Designing an antibody Fv against a FlgD/Vpr Ig-like domain

An arginine on one strand of the target was ringed by the starting antibody's CDR-H3 loop, which met it with a salt bridge, a backbone hydrogen bond and a proline. The target was a FlgD/Vpr Ig-like domain-containing protein from a Gemmatimonadota bacterium. All structures and binding changes here came from computational modelling, not measurement.

Target: MHANAPNPFNAETIISFDLPDAGEARLAVFNLAGQQVAQLIDRPLDAGHHTYRWNARTDDGRPLATGVYLYRLEALGMIRSGKRLLLR

Starting Fv: VH: QVQLLESGGKLVKPGGSLRLSCAASGFTFDEFLMIWIRQAPGKGLEWISYINADGSQKIYADSLMGRFTISRDNAKNSLYLQMNSLRTEDTAVYYCARDGDSGFRFFLYPEDDMHWGQGTLVTVSS VL: DIVMTQSPLSLPVTPGEPASISCRSSQSLVNSIGDNYLEWYLQKPGQSPQLLIYLASYRASGVPDRFSGSGSGTDFTLKISRVEAEDAGVYYCMQTWDDLGTFGGGTKVEIK

Here is the predicted structure of the unmutated complex.
Amino acid sequence: MHANAPNPFNAETIISFDLPDAGEARLAVFNLAGQQVAQLIDRPLDAGHHTYRWNARTDDGRPLATGVYLYRLEALGMIRSGKRLLLR
Amino acid sequence: QVQLLESGGKLVKPGGSLRLSCAASGFTFDEFLMIWIRQAPGKGLEWISYINADGSQKIYADSLMGRFTISRDNAKNSLYLQMNSLRTEDTAVYYCARDGDSGFRFFLYPEDDMHWGQGTLVTVSS
Amino acid sequence: DIVMTQSPLSLPVTPGEPASISCRSSQSLVNSIGDNYLEWYLQKPGQSPQLLIYLASYRASGVPDRFSGSGSGTDFTLKISRVEAEDAGVYYCMQTWDDLGTFGGGTKVEIK
Repeated sequence: MHANAPNPFNAETIISFDLPDAGEARLAVFNLAGQQVAQLIDRPLDAGHHTYRWNARTDDGRPLATGVYLYRLEALGMIRSGKRLLLR
Repeated sequence: QVQLLESGGKLVKPGGSLRLSCAASGFTFDEFLMIWIRQAPGKGLEWISYINADGSQKIYADSLMGRFTISRDNAKNSLYLQMNSLRTEDTAVYYCARDGDSGFRFFLYPEDDMHWGQGTLVTVSS
Repeated sequence: DIVMTQSPLSLPVTPGEPASISCRSSQSLVNSIGDNYLEWYLQKPGQSPQLLIYLASYRASGVPDRFSGSGSGTDFTLKISRVEAEDAGVYYCMQTWDDLGTFGGGTKVEIK
């Protein structure tokens, strides 16, 4: 997977992924300095397709600035990590 | 089931032009990034071009910009590579590949992000 | 462009023996949270490349435990603990730091 695809996301966007089996899932977003700015998912999920509407805000509700952010998904012993450009 | 089928590879003379096609099925084509990758005989793999889901952004390897054009027709589930001013060093198998979804979407298993076609051979020779 | 350099170019291996392949990038591939944007592929004769390792050290689904990836930043290694006949082919590293990734030159593993 390419970490910084040319498809940026908007401030209100749908995040989606597929789980082949049920299990714990954790999805977090970081700034380029490596500081976590949001934890979007930290709970058990069923197998299947998952969608999450995110308004591009920190966990305490402050809007994220335009820029490149890192994401990390951990589930089922797997890790996915990459970059996405946010356009505010 | 994701399927990608390249076509149009053939023998052409230096300086000629050729258009490659890739027919896609088994997924929602207009939601995915698409890629052309080539492999010269006995050589390694080279990413050459990249197009986003709606076709609004195109990226080319530096040495190939200006001679090749990537495009897509989302109504026909088809990806294209227009190759002009062909040179003998363009001889290669050309692969079509799907990479990712539009937006902030991903698959847990990274091998599911990327699917390759079987390739089509372009030979540039006198 | 990020240049990926592999060594050796050719690696004859006796079945059952270990193998090690090196990959070096012209710039660091590790991000600020410690993830390395480096993948390993195997291309068996007559086939499309298949993903073996992602994020430098994680095995793709169905890849045997004898394959392991290591390294960080600019220096990466793929190891096969006990080479089997089916492991023959050309191994590539690829950086995924840029939108348009680049491959190493390849390492041909031959079973002797």

H: and L: mark the binder's heavy and light chains, unprefixed residues are the target's, and numbering is sequential along each chain. The arginine was R80. Each mutant was compared with the baseline, the best design up to that point.

After H:F104->L + H:D113->F, both in CDR-H3, predicted affinity was about the same. H:F104 had packed against I15, Y71 and R84 and bonded backbone to backbone with S16, whereas leucine lay against F9 and T13. H:F113 gave up the R80 salt bridge. New backbone hydrogen bonds from H:G100 to R80 and H:G103 to R84 may have compensated.

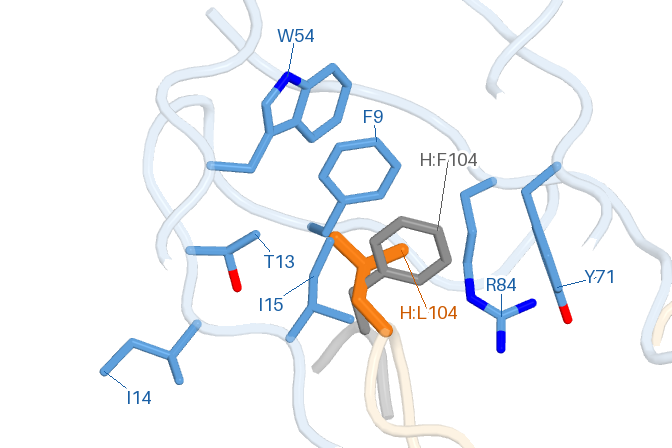
H:F104->L near F9, I15 and Y71, with the old side chain gray, the new one orange and target residues blue. Only one of the repeated predictions is pictured each time, with dashes for its possible hydrogen bonds; the discussion ignores those that don't recur across predictions.

H:D113->E + L:D35->S likely made a poorer binder than the baseline. Glutamate preserved the R80 salt bridge. In CDR-L1, serine still hydrogen-bonded to S81 but, being uncharged, lost the salt bridge to R72, a plausible cause of the decline.

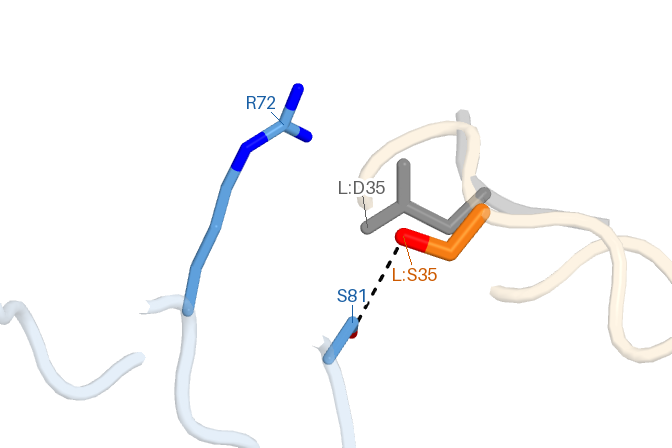
L:D35->S beside R72 and S81.

H:F104->I + H:F107->Y likely left complex formation about unchanged. Isoleucine only grazed I14, I15 and S16. Tyrosine, also in CDR-H3, lost its predecessor's D18 packing and backbone bond to R80. The contacts did not explain why these losses were tolerated.

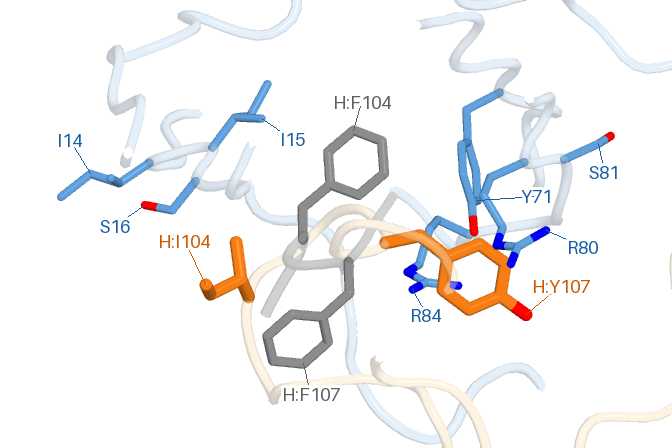
H:F104->I + H:F107->Y near I15, S16 and R80.

The modelled interface after H:F107->L + L:S32->M was less stable. Leucine kept the R80 bond but left D18. In CDR-L1, serine had hydrogen-bonded to the backbone of L32 and G34, while methionine, lacking a hydroxyl, merely packed against L32 and A33. Those missing bonds may have mattered, as may the lost pairing of H:F104 with S16.

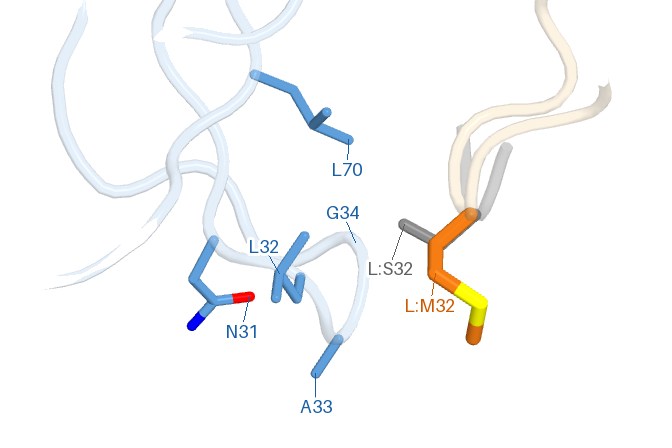
L:S32->M beside L32, A33 and G34.

After H:Y50->M + H:F104->P, predicted affinity was far lower, and no reliable complex emerged. H:Y50 in CDR-H2 had only brushed A5 and P6. Proline lacks an amide hydrogen and restricts the backbone, so it may have disrupted the pairing with S16.

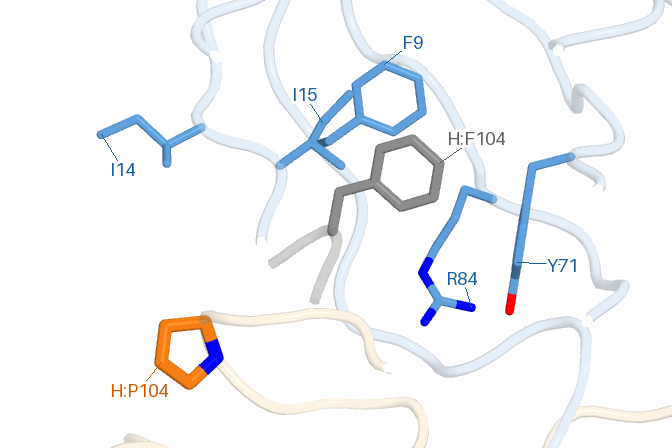
H:F104->P laid onto the earlier pose, near I15, Y71 and R84.

L:Y37->W + L:D99->N likely made a far poorer binder, which the model could not place with confidence. L:Y37 in CDR-L1 had rested against G82 and K83, where a larger ring might not fit. L:D99 in CDR-L3 had lightly touched N4, A5 and P6, and losing its charge could also have contributed.

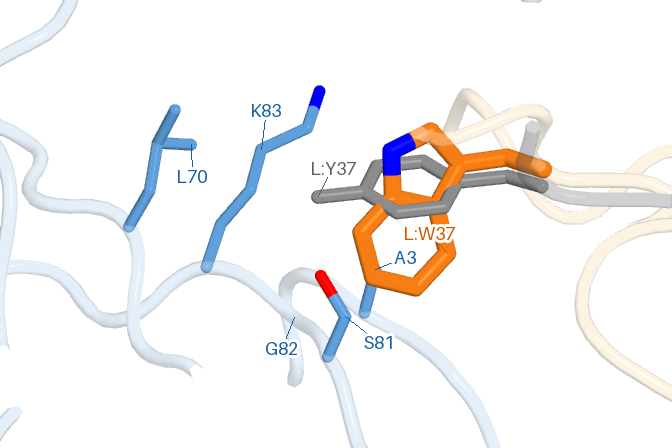
L:Y37->W laid onto the earlier pose, near G82 and K83.

H:Y109->S + L:N31->D likely favored complex formation, and this mutant became the baseline. In CDR-H3, serine kept the P20 contact but released M78, and H:G103 gained a backbone bond to R84. In CDR-L1, aspartate packed against L70 as asparagine had. A smaller side chain may have let CDR-H3 settle, or added negative charge may have suited this arginine-rich face.

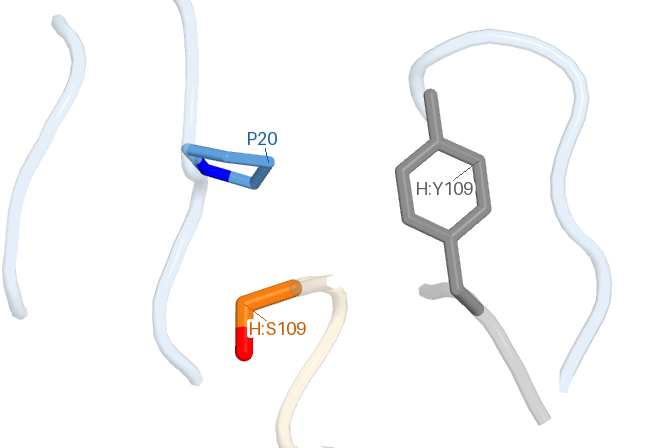
H:Y109->S beside P20, with the old binder laid onto the new pose.

The modelled interface after H:F104->L + L:D98->E was less stable. Leucine retained F9, I15, R84 and the S16 bond but lost Y71, and H:F106 lost a backbone bond with D18. Neither acid at L:98 in CDR-L3 made steady contact, which tentatively implicated the missing aromatic ring.

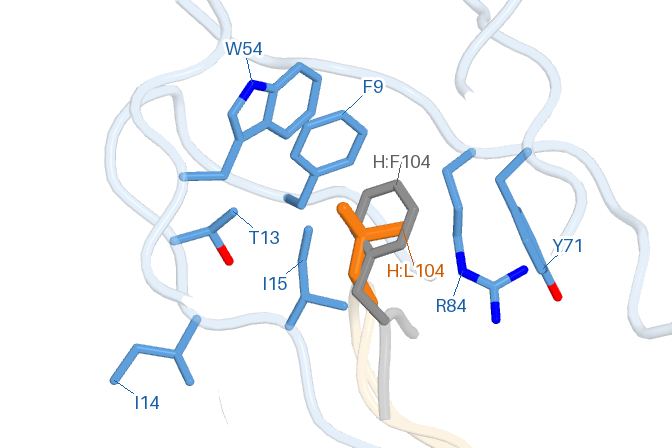
H:F104->L among F9, I15, Y71 and R84.

After H:D99->G + H:D113->F, predicted affinity was higher, and both substitutions entered the baseline. H:D113 had by then only grazed R80, whereas phenylalanine packed against it, as aromatic rings often do with arginine. Neither residue at H:99 in CDR-H3 held a target contact, so glycine may have acted through loop shape. Elsewhere, the H:S109 backbone bonded to R80, L:W97 packed against K83, and L:D99 bonded to the N7 backbone. Neither substitution was tested alone.

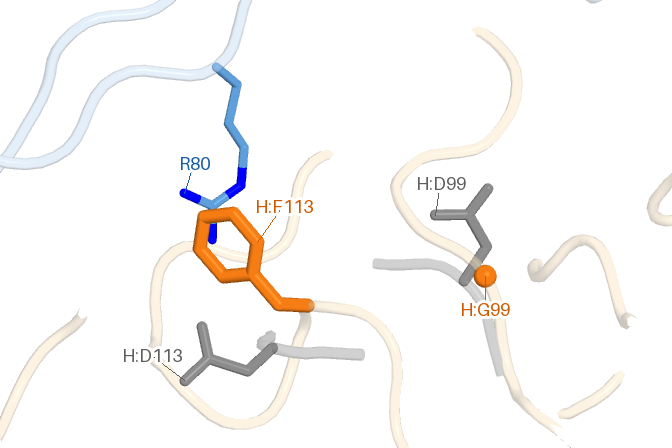
H:D113->F + H:D99->G, shown with R80.

H:K58->W + H:F107->W likely made a poorer binder. In CDR-H2, tryptophan reached M1, where lysine had made no lasting contact. H:W107 packed against D18, but the backbone bonds to R80 from both this position and H:S109 disappeared, apparently a poor trade.

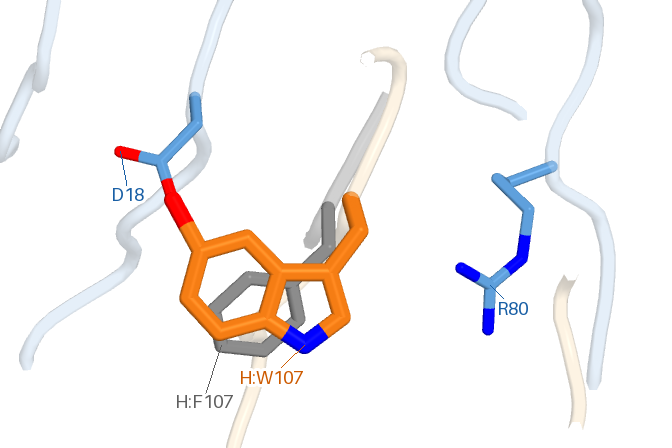
H:F107->W near D18 and R80.

H:F104->L + L:D98->E, tried on this newer baseline, likely disfavored complex formation strongly and gave no dependable pose. H:F104 now also reached V29 and W54 in a largely hydrophobic pocket, and L:D98 packed against N4. Both positions had become more engaged, which might explain the steeper penalty.

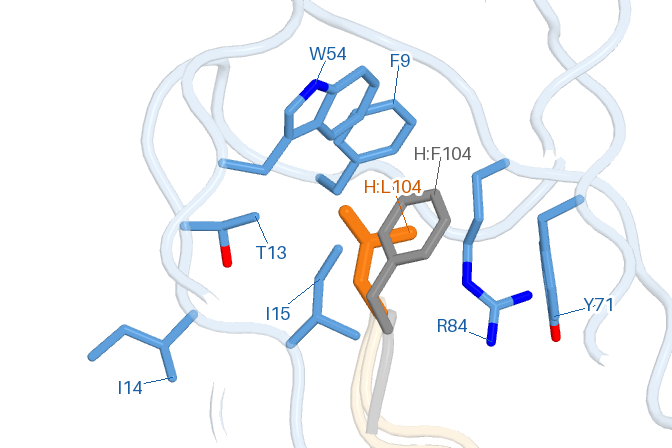
H:F104->L amid F9, I15, W54 and Y71.

The modelled interface after H:F104->Y + L:L55->T was far less stable. Tyrosine kept only F9 from the pocket, suggesting that its hydroxyl fitted poorly there. In CDR-L2, leucine had packed against I79 and S81, while the smaller, polar threonine scarcely reached I79. A new salt bridge from H:D101 to R84 did not rescue the mutant.

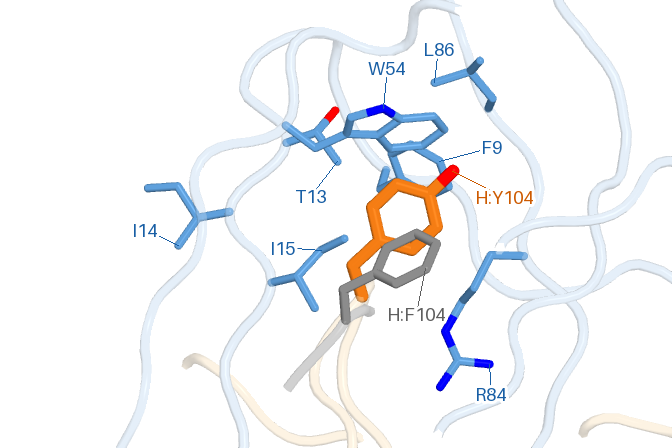
H:F104->Y near F9, I15 and W54.

After H:G103->E + H:L108->G, both in CDR-H3, predicted affinity was far lower, with no trustworthy pose. H:G103 had bonded to R84 through its backbone, and H:L108 had packed against L19, L73 and R80. Adding a side chain at the first position may have crowded the loop, while removing one at the second would have sacrificed hydrophobic packing.

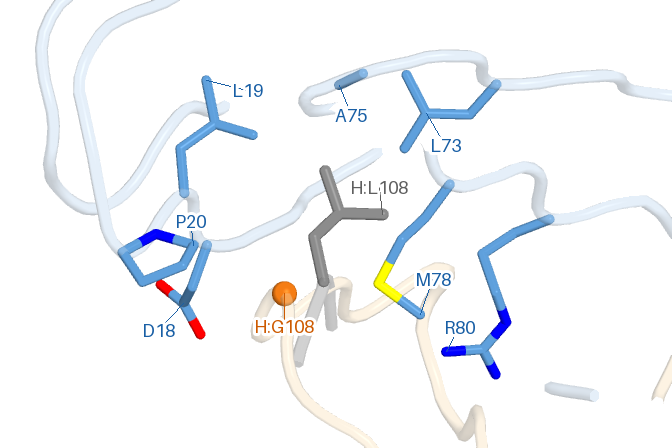
H:L108->G near L19, L73 and R80.

H:D112->T + L:Y54->W likely made a far poorer binder, and its placement was uncertain. H:D112 in CDR-H3 had only brushed R80, and the framework residue L:Y54 had packed against I79. Lost charge near the arginine or excess bulk against I79 could have been responsible.

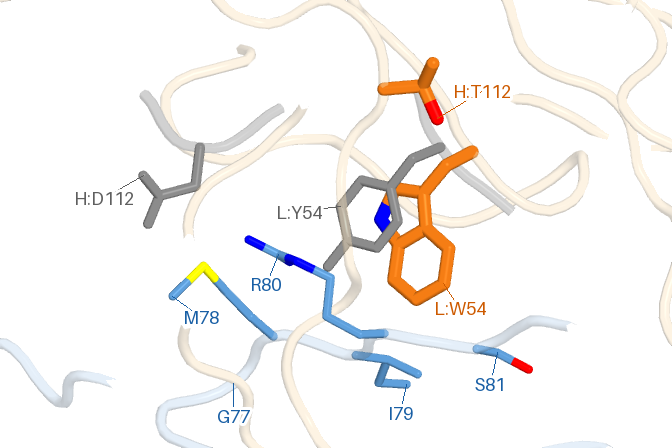
L:Y54->W + H:D112->T laid onto the earlier pose, near I79 and R80.

H:L33->Y + L:L55->F likely disfavored complex formation strongly. Their own contacts changed little: H:33 in CDR-H1 still grazed N7, and L:55 still packed against I79 and S81. However, H:S109 and H:F113 let go of R80, and H:L108 left L19, so the larger rings may have displaced CDR-H3.

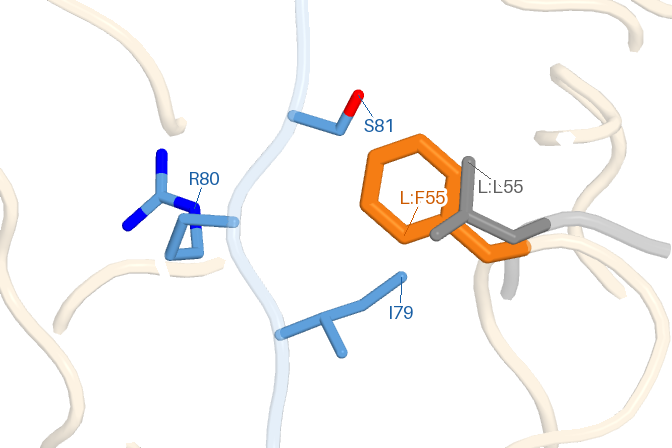
L:L55->F beside I79, R80 and S81.

The modelled interface after H:G103->N + H:P110->I was far less stable. Asparagine lost glycine's backbone bond to R84, and L:W97 left K83. At H:110 in CDR-H3, a glancing contact moved from M78 to R80. Glycine and proline have unusual backbone preferences, so either replacement could have distorted the loop.

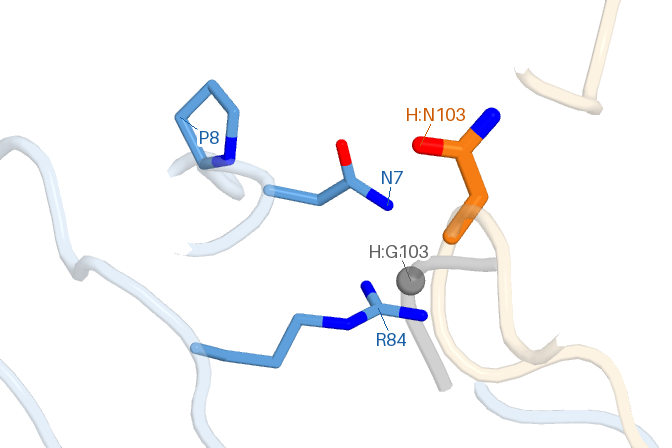
H:G103->N near N7, P8 and R84.

The best design carried H:D99->G + H:Y109->S + H:D113->F + L:N31->D. It was predicted to bind far better than the starting Fv, with a confidently modelled interface.

Final Fv: VH: QVQLLESGGKLVKPGGSLRLSCAASGFTFDEFLMIWIRQAPGKGLEWISYINADGSQKIYADSLMGRFTISRDNAKNSLYLQMNSLRTEDTAVYYCARGGDSGFRFFLSPEDFMHWGQGTLVTVSS VL: DIVMTQSPLSLPVTPGEPASISCRSSQSLVDSIGDNYLEWYLQKPGQSPQLLIYLASYRASGVPDRFSGSGSGTDFTLKISRVEAEDAGVYYCMQTWDDLGTFGGGTKVEIK

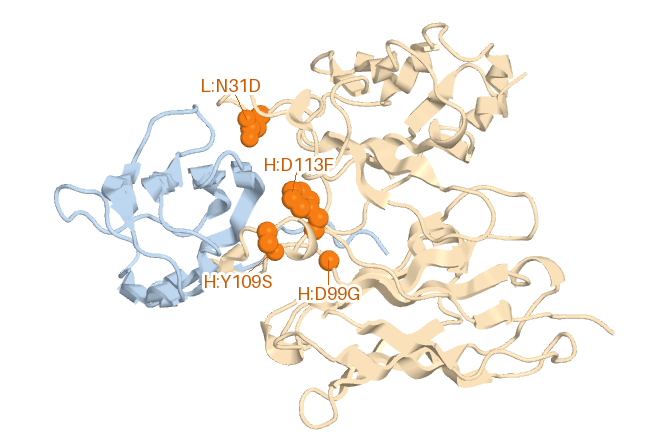
The final complex, with the target pale blue, the binder pale orange and side chains differing from the start as orange spheres.

The predictions favored a CDR-H3 that paired its backbone with the target's strand, through H:F104 at S16 and H:F106 at S16 and D18, while laying hydrophobic side chains alongside. Phenylalanine at H:104 filled the pocket of F9, I15, V29, W54 and Y71, although leucine and isoleucine were tolerated in mutants of the starting design. H:F106 covered F17, Y71 and L73, and H:L108 covered L19 and L73. Around R80, the favored arrangement combined an aromatic ring at H:113 with backbone bonds from H:F107 and H:S109, while glycine at H:103 bonded to R84.

On the light chain, the predictions favored an acid at L:35 for R72, a small hydroxyl side chain at L:32 for the backbone of L32 and G34, tyrosine at L:37 against G82 and K83, and tyrosine and leucine at L:54 and L:55 against I79. Because substitutions came in pairs, these individual preferences remained inferences. The changes to avoid, by these predictions, were proline or tyrosine at H:104, a side chain at H:103, loss of one at H:108, removal of the charge at L:35, and bulkier rings at H:33, H:107, L:37, L:54 or L:55.